# Substitutions in a minibinder against an ATP synthase delta/epsilon domain

The starting design was a helical minibinder of 94 residues, set against the strands of an Actinomycetaceae protein containing the ATP synthase F1 delta/epsilon subunit N-terminal domain. All structures here were modeled, so every effect on binding is a prediction, not a measurement.

Target sequence: MALQVSIVSRQAELFRGEATHVAIPTVTGSLGILPGRQPLLAAMQAGTVDLTLVGGGTRSIDVDEGFASVDEDEVTIVVDRQIGDQSE

Starting binder: SNEELIALVKQSLQVVRIAREDLEKAEEYQDTLEELKEKAKESGNSVFGSYLEQLLIVAYFKGTGLNEKEIQKLLDFFEEAIEDIAEELEAEAQ

Predicted complex (target, then binder):
Amino acid sequence: MALQVSIVSRQAELFRGEATHVAIPTVTGSLGILPGRQPLLAAMQAGTVDLTLVGGGTRSIDVDEGFASVDEDEVTIVVDRQIGDQSE
Amino acid sequence: SNEELIALVKQSLQVVRIAREDLEKAEEYQDTLEELKEKAKESGNSVFGSYLEQLLIVAYFKGTGLNEKEIQKLLDFFEEAIEDIAEELEAEAQ
């Protein structure tokens, strides 16, 4: 029925919540994830993670390169460092 | 305690380094990773817990879906993030 989504950078949690759909920017193209997806591990390129939230709202999160994993309706997205910390 | 959490973080680094050399060996550490994940969640460190969850998927599925270069890049992400967490915890303990 719903995906449990966690999006983290090296330093902080960027998003945690429930979604009915997640679109991720993979290196081979945009990939949509729905509840019931078989296990997946995908390399992500820089782009936007688009979430359709439980309740009908949407959220878009701009991310750098990273990796997305799905198992048992848990979506975990790990991305590189937040921009503000990279420049020193 | 912070010292207990630091030890958990260092254990997870050992698994990442083993996976970097041989993903088949990382599979042998699934029970250890599951225990570390549960302890990370109990400590309230959701970032560390999320990294451990993804590492479990990598070990369990042996990186299915990623080529060798992508697997190494993912392991680089894990090692760097976990080292940052260890440094933060050690600094807090001073």

The binder's third and fourth helices and the loop between them covered a hydrophobic patch formed by target Val8, Leu41, Phe67 and Val78. At its rim, binder Glu80 and Asp84 formed salt bridges with target Arg10. Each round made substitutions in the template, the best binder so far, and was judged against it.

## Round 1: Y51L, G63W, L74W

Tyr51 rested on target Val8 and Val78, Gly63 grazed target Leu41, and Leu74 met target Leu41 and Phe67. The predicted effect was negative, and no reliable complex emerged. Two added tryptophans may have crowded the interface.

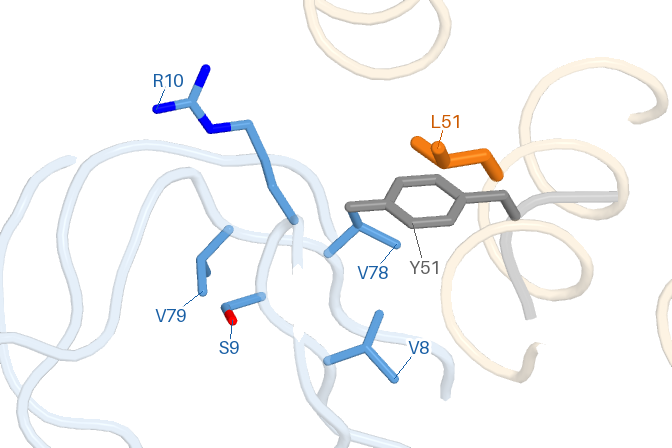
Y51L near target Val8 and Val78, with the old side chain gray, the new one orange and target residues blue. These views use one predicted model apiece and draw its polar contacts as dashes; the text follows the consensus of the predictions, so the two can differ.

## Round 2: V47N, F77D, E80D

Val47 touched target Ala12, Phe77 lay across target Phe67 and Val78 to Asp80, and Glu80 paired with target Arg10. The predicted effect was strongly negative, with the binder's placement uncertain. A carboxylate at 77 would plausibly suit neither the hydrophobic patch nor target Asp80.

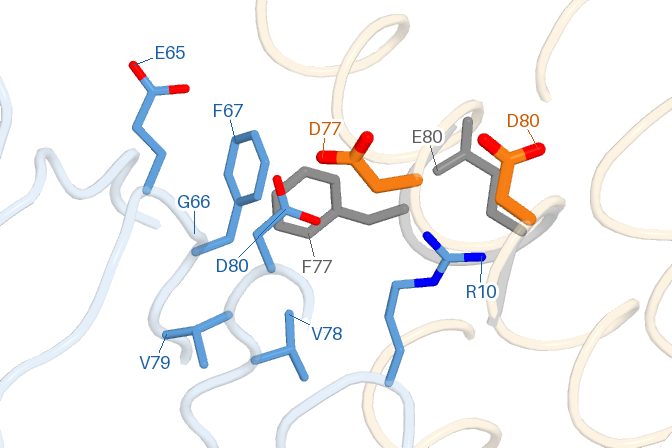
F77D and E80D laid onto the template's pose, near target Arg10, Phe67 and Asp80.

## Round 3: S46R, Y51A, Q54V

Ser46 hydrogen-bonded to target Glu13, and Tyr51 covered target Val8 and Val78. Gln54 sat centrally, hydrogen-bonding to target Ser69 and the backbone of Phe67 and Thr76. Together the substitutions had a negative predicted effect. No dependable pose resulted, perhaps because two interface side chains shrank at once.

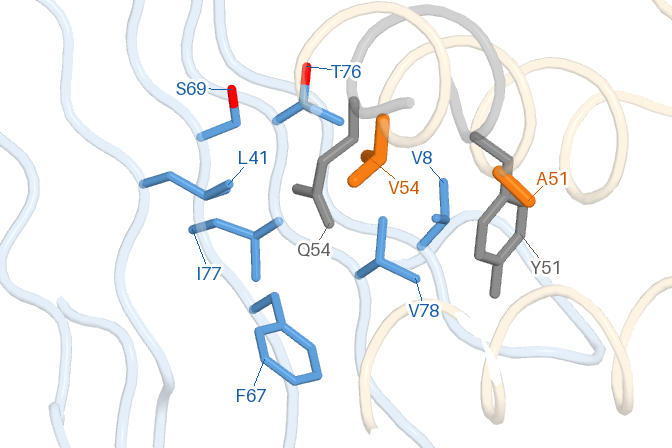
Q54V and Y51A near target Val8, Phe67 and Val78.

## Round 4: I57N, F77Q, D84W

Ile57 contacted target Ser69 and Asp71, Phe77 covered target Phe67, and Asp84 paired with target Arg10. The predicted effect was negative, and the docking was unresolved. Losing an aromatic ring and a salt-bridge partner could both have contributed.

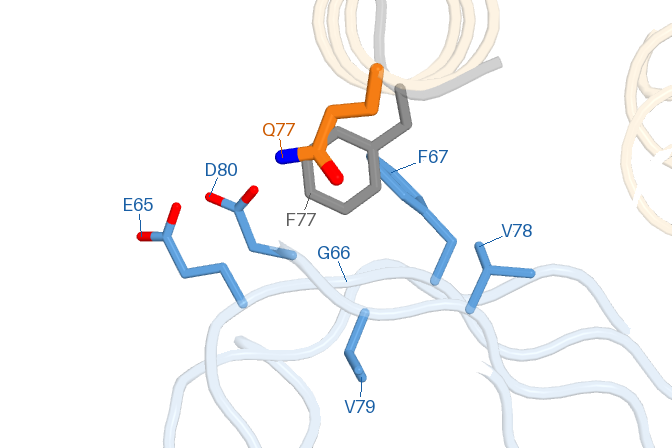
F77Q laid onto the template's pose, near target Phe67 and Val78.

## Round 5: S46G, E70K

Ser46 bonded to target Glu13, while Glu70 leaned on target Ala43. This pair was negative in its predicted effect and gave no trustworthy pose. Glycine lacks the hydroxyl and may have loosened the helix, though the charge reversal could also have mattered.

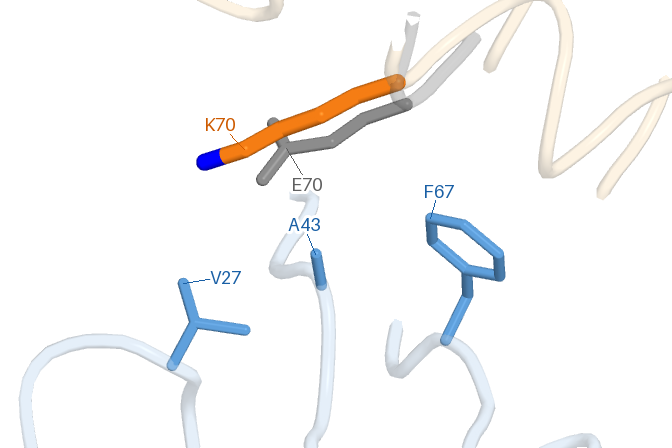
E70K near target Val27, Ala43 and Phe67.

## Round 6: Y51F, L66H, E80D

Tyr51 met target Val8 and Val78, Leu66 nestled against target Leu41 to Ala43 and Phe67, and Glu80 reached target Arg10. The predicted effect came out negative, without a settled binding mode. Histidine may have been too polar for that nonpolar site.

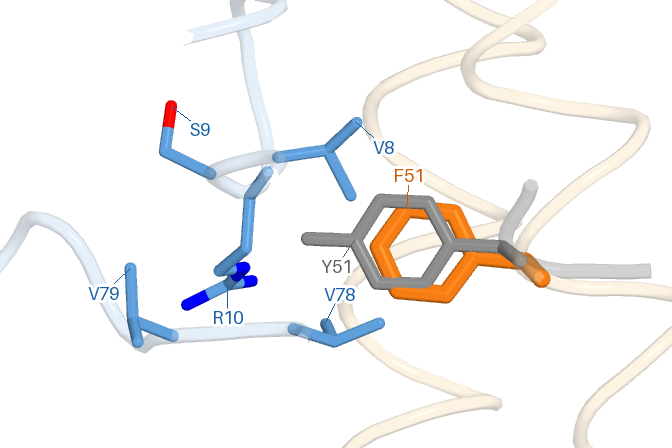
Y51F near target Val8, Arg10 and Val78.

## Round 7: Y51W, Q54K, F77I

Tyr51, Gln54 and Phe77 all touched target Val78, and the latter two also met target Phe67. The predicted effect was sharply negative, and the binder could not be placed reliably. Burying lysine's charge at the center was one plausible cost.

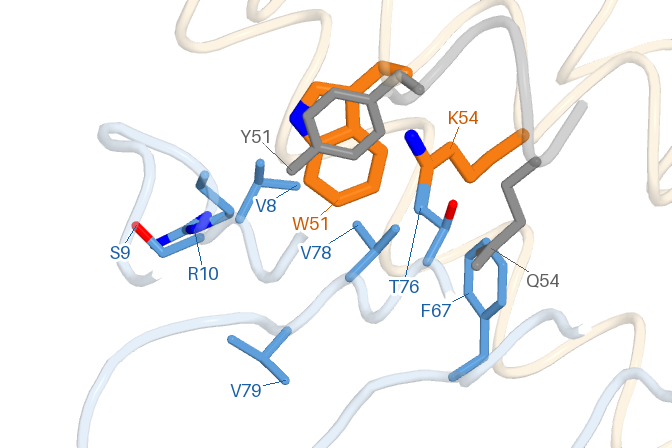
Q54K and Y51W near target Val8, Phe67 and Val78.

## Round 8: T64L, K73L

Thr64 only brushed target Leu41, as Lys73 did target Phe67. The predicted effect was neutral, so the template stayed. Leu64 reached target Pro39 and Leu73 remained marginal, suggesting that hydrophobic groups at these edges added little.

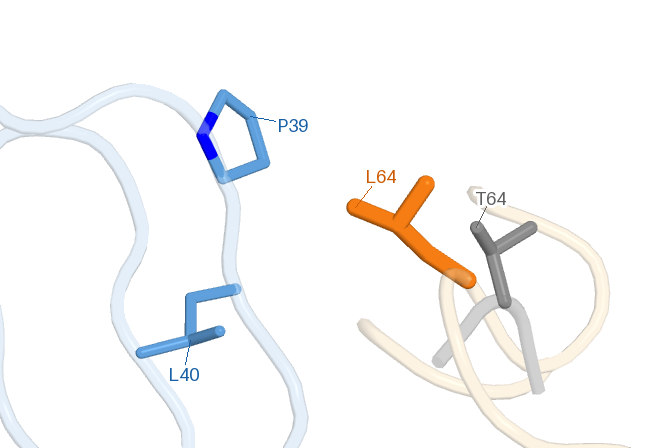
T64L near target Pro39 and Leu40.

## Round 9: Q30I, I57D

Gln30, in the second helix, had no lasting target contact, while Ile57 lay against target Ser69 and Asp71. The predicted effect was positive, and this variant became the template. Asp57 hydrogen-bonded to target Ser69, which may have outweighed repulsion from target Asp71. Ile30 stayed off the interface, though an indirect contribution remained possible.

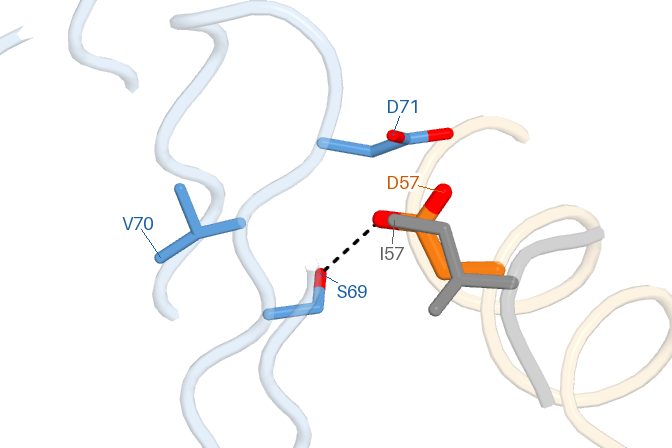
I57D near target Ser69 and Asp71.

## Round 10: L74A, F77L, F78R

Leu74 and Phe77 shared target Phe67, Phe77 also met target Asp80, and Phe78 skimmed target Val78. A large negative effect was predicted, with no credible pose. Removing both rings while adding a charge may have disturbed the fourth helix's fit.

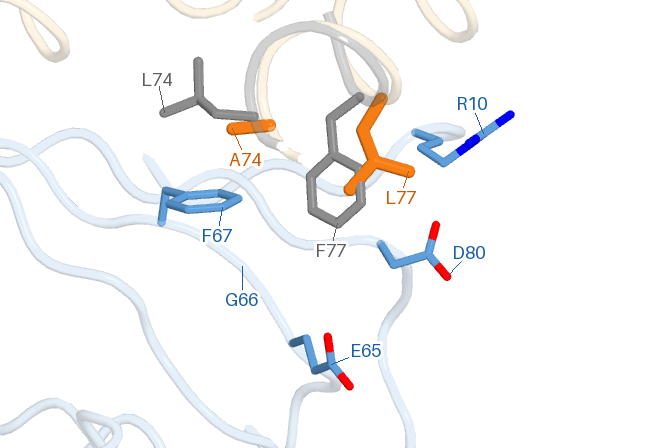
F77L and L74A laid onto the template's pose, near target Phe67 and Asp80.

## Round 11: Q54V, L66F

Gln54 held its central hydrogen bonds, and Leu66 touched target Leu41 to Ala43 and Phe67. The predicted effect was negligible, and neither substitution was kept. Val54 met target Thr76 and Val78, Phe66 retained leucine's partners, and binder Tyr51 gained backbone hydrogen bonds to target Arg10 and Val79. The glutamine's bonds thus seemed replaceable.

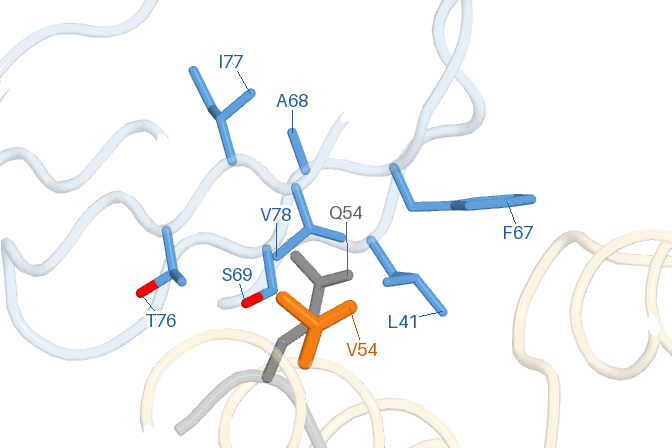
Q54V near target Thr76 and Val78.

## Round 12: Y51N, K73A

Tyr51 touched target Val78 and bonded to the backbone of target Ser9. Lys73 lay on target Phe67 and paired with target Glu65. The predicted effect was heavily negative, leaving the pose in doubt. Giving up both sets of contacts may have been too much for this template.

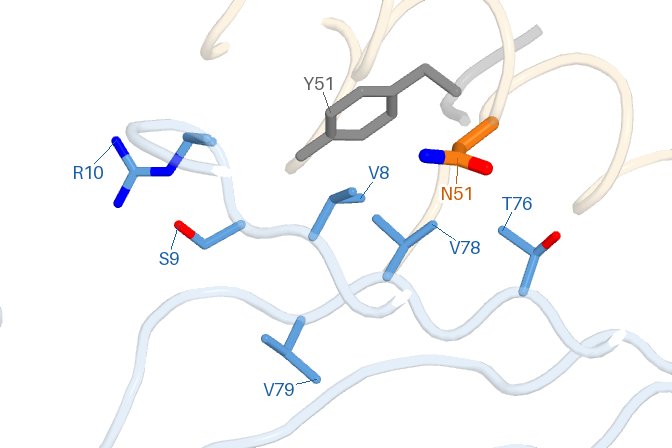
Y51N near target Ser9 and Val78.

## Round 13: Q54F, F61Y, L74A

Gln54 bonded to the central strands, Phe61 touched target Pro39 and Asp71, and Leu74 met target Phe67. The set had a positive predicted effect and became the template. Phe54 rested on target Phe67 and Val78, Tyr61 added a hydrogen bond to target Asp71, and Ala74 still touched target Phe67. The smaller alanine may have made room for the new ring.

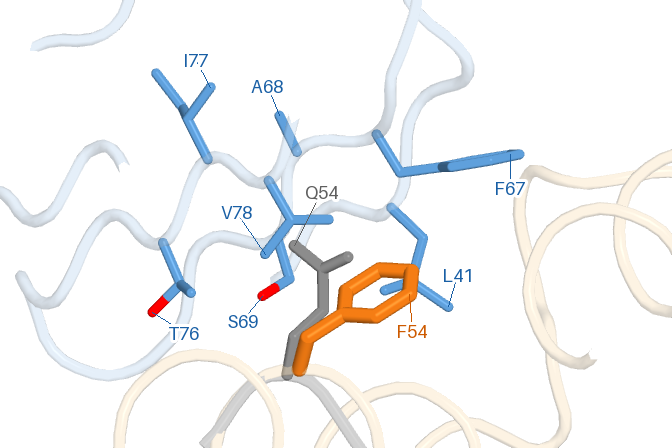
Q54F near target Phe67, Ser69 and Val78.

## Round 14: Y51L, E70T, A81E

Tyr51 now spanned target Val8 to Arg10 and Val78, with two backbone hydrogen bonds. Glu70 touched target Ala43, and Ala81 grazed target Arg10. The predicted effect was markedly negative, and no convincing complex formed. Leucine could not supply those bonds, and the other substitutions apparently did not compensate.

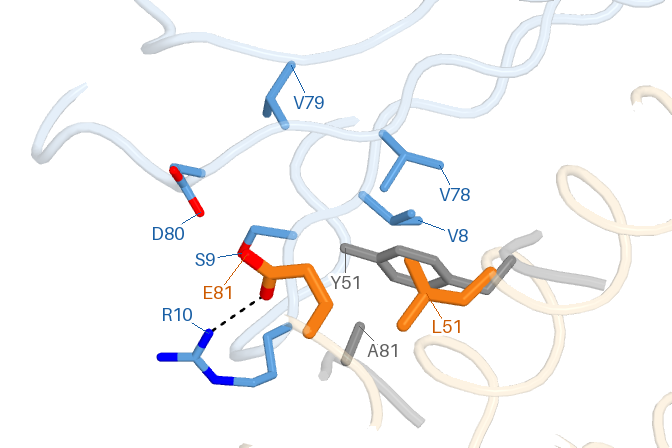
Y51L and A81E near target Val8, Arg10 and Val78.

## Round 15: S50A, E53N

Ser50 touched target Val8 and bonded to target Ser6. Glu53 lay on target Thr76, near the like charge of target Glu74. The predicted effect was essentially nil, and the template was unchanged. Ala50 kept the Val8 contact and Asn53 bonded to target Thr76, but lost hydrogen bonds to target Ser6 and Ser9 may have offset the gain.

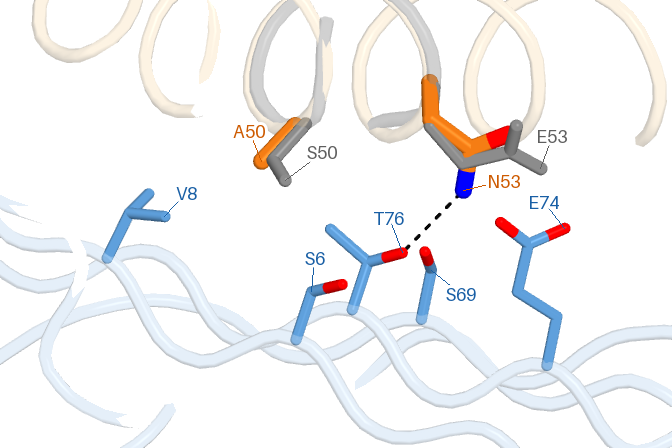
S50A and E53N near target Ser6, Val8, Glu74 and Thr76.

## Round 16: S46Y, V47I, Y51N

Ser46 bonded to target Glu13, Val47 touched target Val8, Ala12 and Glu13, and Tyr51 spanned target Val8 to Arg10 and Val78. The predicted effect was positive, making this the template. Tyr46 lay along target Glu13 and Arg16, and Ile47 along target Arg10 to Ala12, while Asn51 made only glancing contact. The larger neighbors probably compensated for the tyrosine, support that Y51N lacked in round 12.

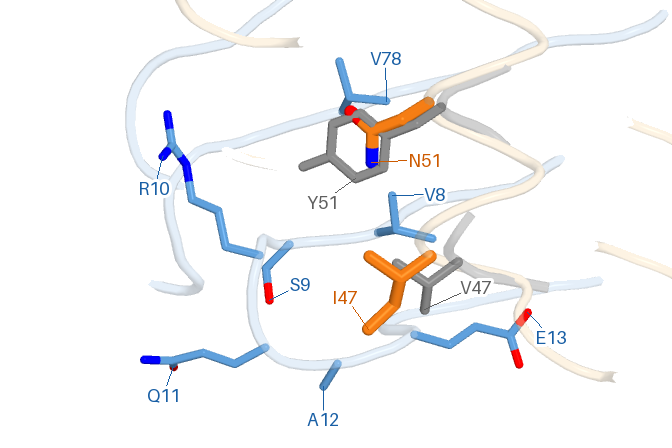
V47I and Y51N near target Val8 to Glu13 and Val78.

## Round 17: E53N, G63K

Glu53 still sat by target Glu74 and Thr76, and Gly63 brushed target Leu41. The predicted effect proved strongly negative. Asn53 bonded to target Thr76 and Lys63 found no stable partner, so the contacts did not explain the drop. Since E53N had appeared harmless in round 15, the loop may have needed glycine's flexibility.

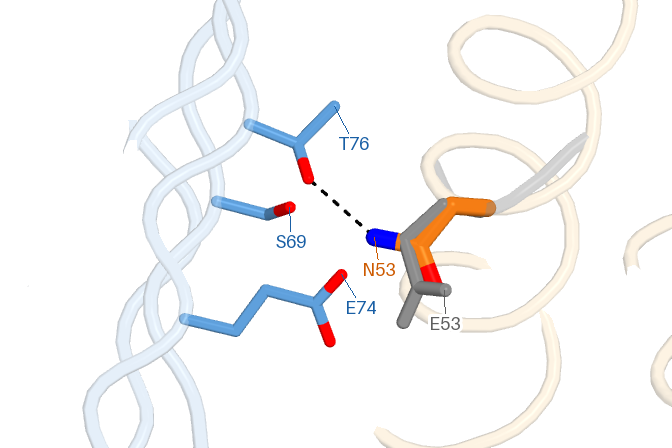
E53N near target Ser69, Glu74 and Thr76.

## Round 18: E53N, V58L, L66F

Glu53 again neighbored target Glu74 and Thr76, Val58 touched target Leu41, and Leu66 covered target Leu41 to Ala43. A positive effect was predicted, and all three entered the template. Asn53 bonded to target Thr76, and Phe66 reached target Phe67, although Leu58 only grazed target Leu41. Reduced repulsion and fuller loop packing may both have helped.

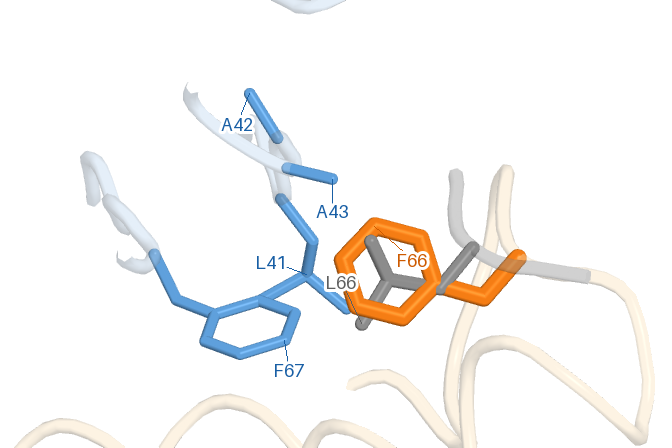
L66F near target Leu41, Ala42, Ala43 and Phe67.

## Round 19: S50A, F78L

Ser50 bonded to target Ser6 and touched target Val8, while Phe78 had no persistent target contact. The predicted effect was positive, and both were kept. Ala50 stayed on target Val8, Leu78 remained off the interface, and binder Lys37 gained a salt bridge to target Glu74. Alanine may have steadied the helix, but the contacts did not settle the cause.

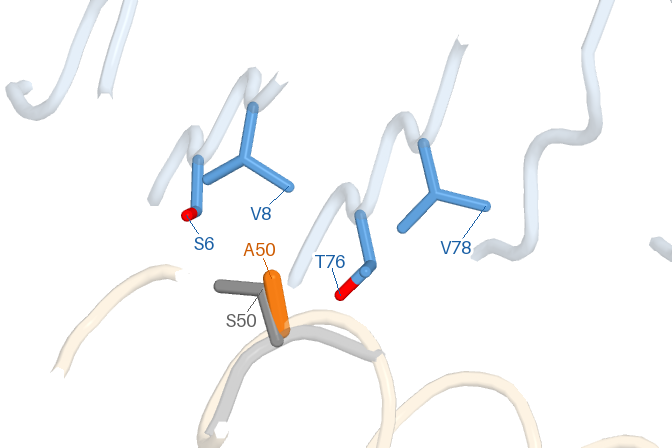
S50A near target Ser6 and Val8.

## The resulting design

The round 19 variant was the best overall, with a confidently modeled interface and a large predicted gain over the start.

Final binder: SNEELIALVKQSLQVVRIAREDLEKAEEYIDTLEELKEKAKESGNYIFGANLNFLLDLAYYKGTGFNEKEIQKALDFLEEAIEDIAEELEAEAQ

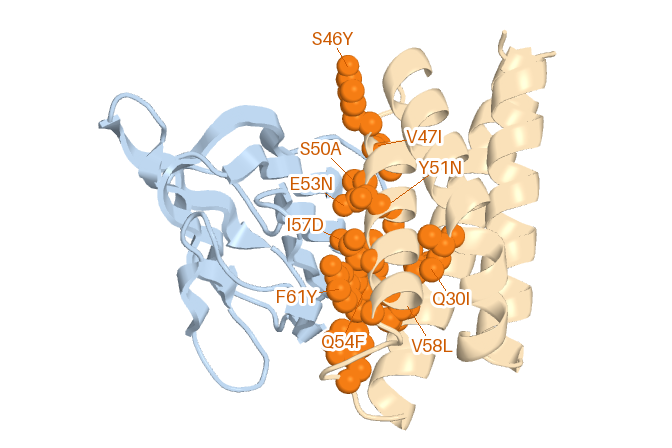
The whole final complex, with the target pale blue, the binder pale orange and side chains that differ from the start as orange spheres.

## What the predictions favor

The predictions favored aromatic cover for the hydrophobic patch: binder Phe54 and Phe77 on target Phe67 and Val78, and binder Phe66 on target Leu41 to Ala43 and Phe67. Small alanines suited binder positions 50 and 74. Larger side chains at binder 46 and 47 covered target Gln11 to Glu13 and Arg16.

At the rim, they favored polar partners. Binder Asn53, Asp57 and Tyr61 hydrogen-bonded to target Thr76, Ser69 and Asp71, respectively. Binder Glu80 and Asp84 paired with target Arg10, and binder Lys37 with target Glu74.

They argued against replacing binder Phe77 or Gly63, putting charge on the hydrophobic patch, and removing binder Tyr51 without enlarging its neighbors. Every round combined substitutions, so these preferences remained inferences about combinations.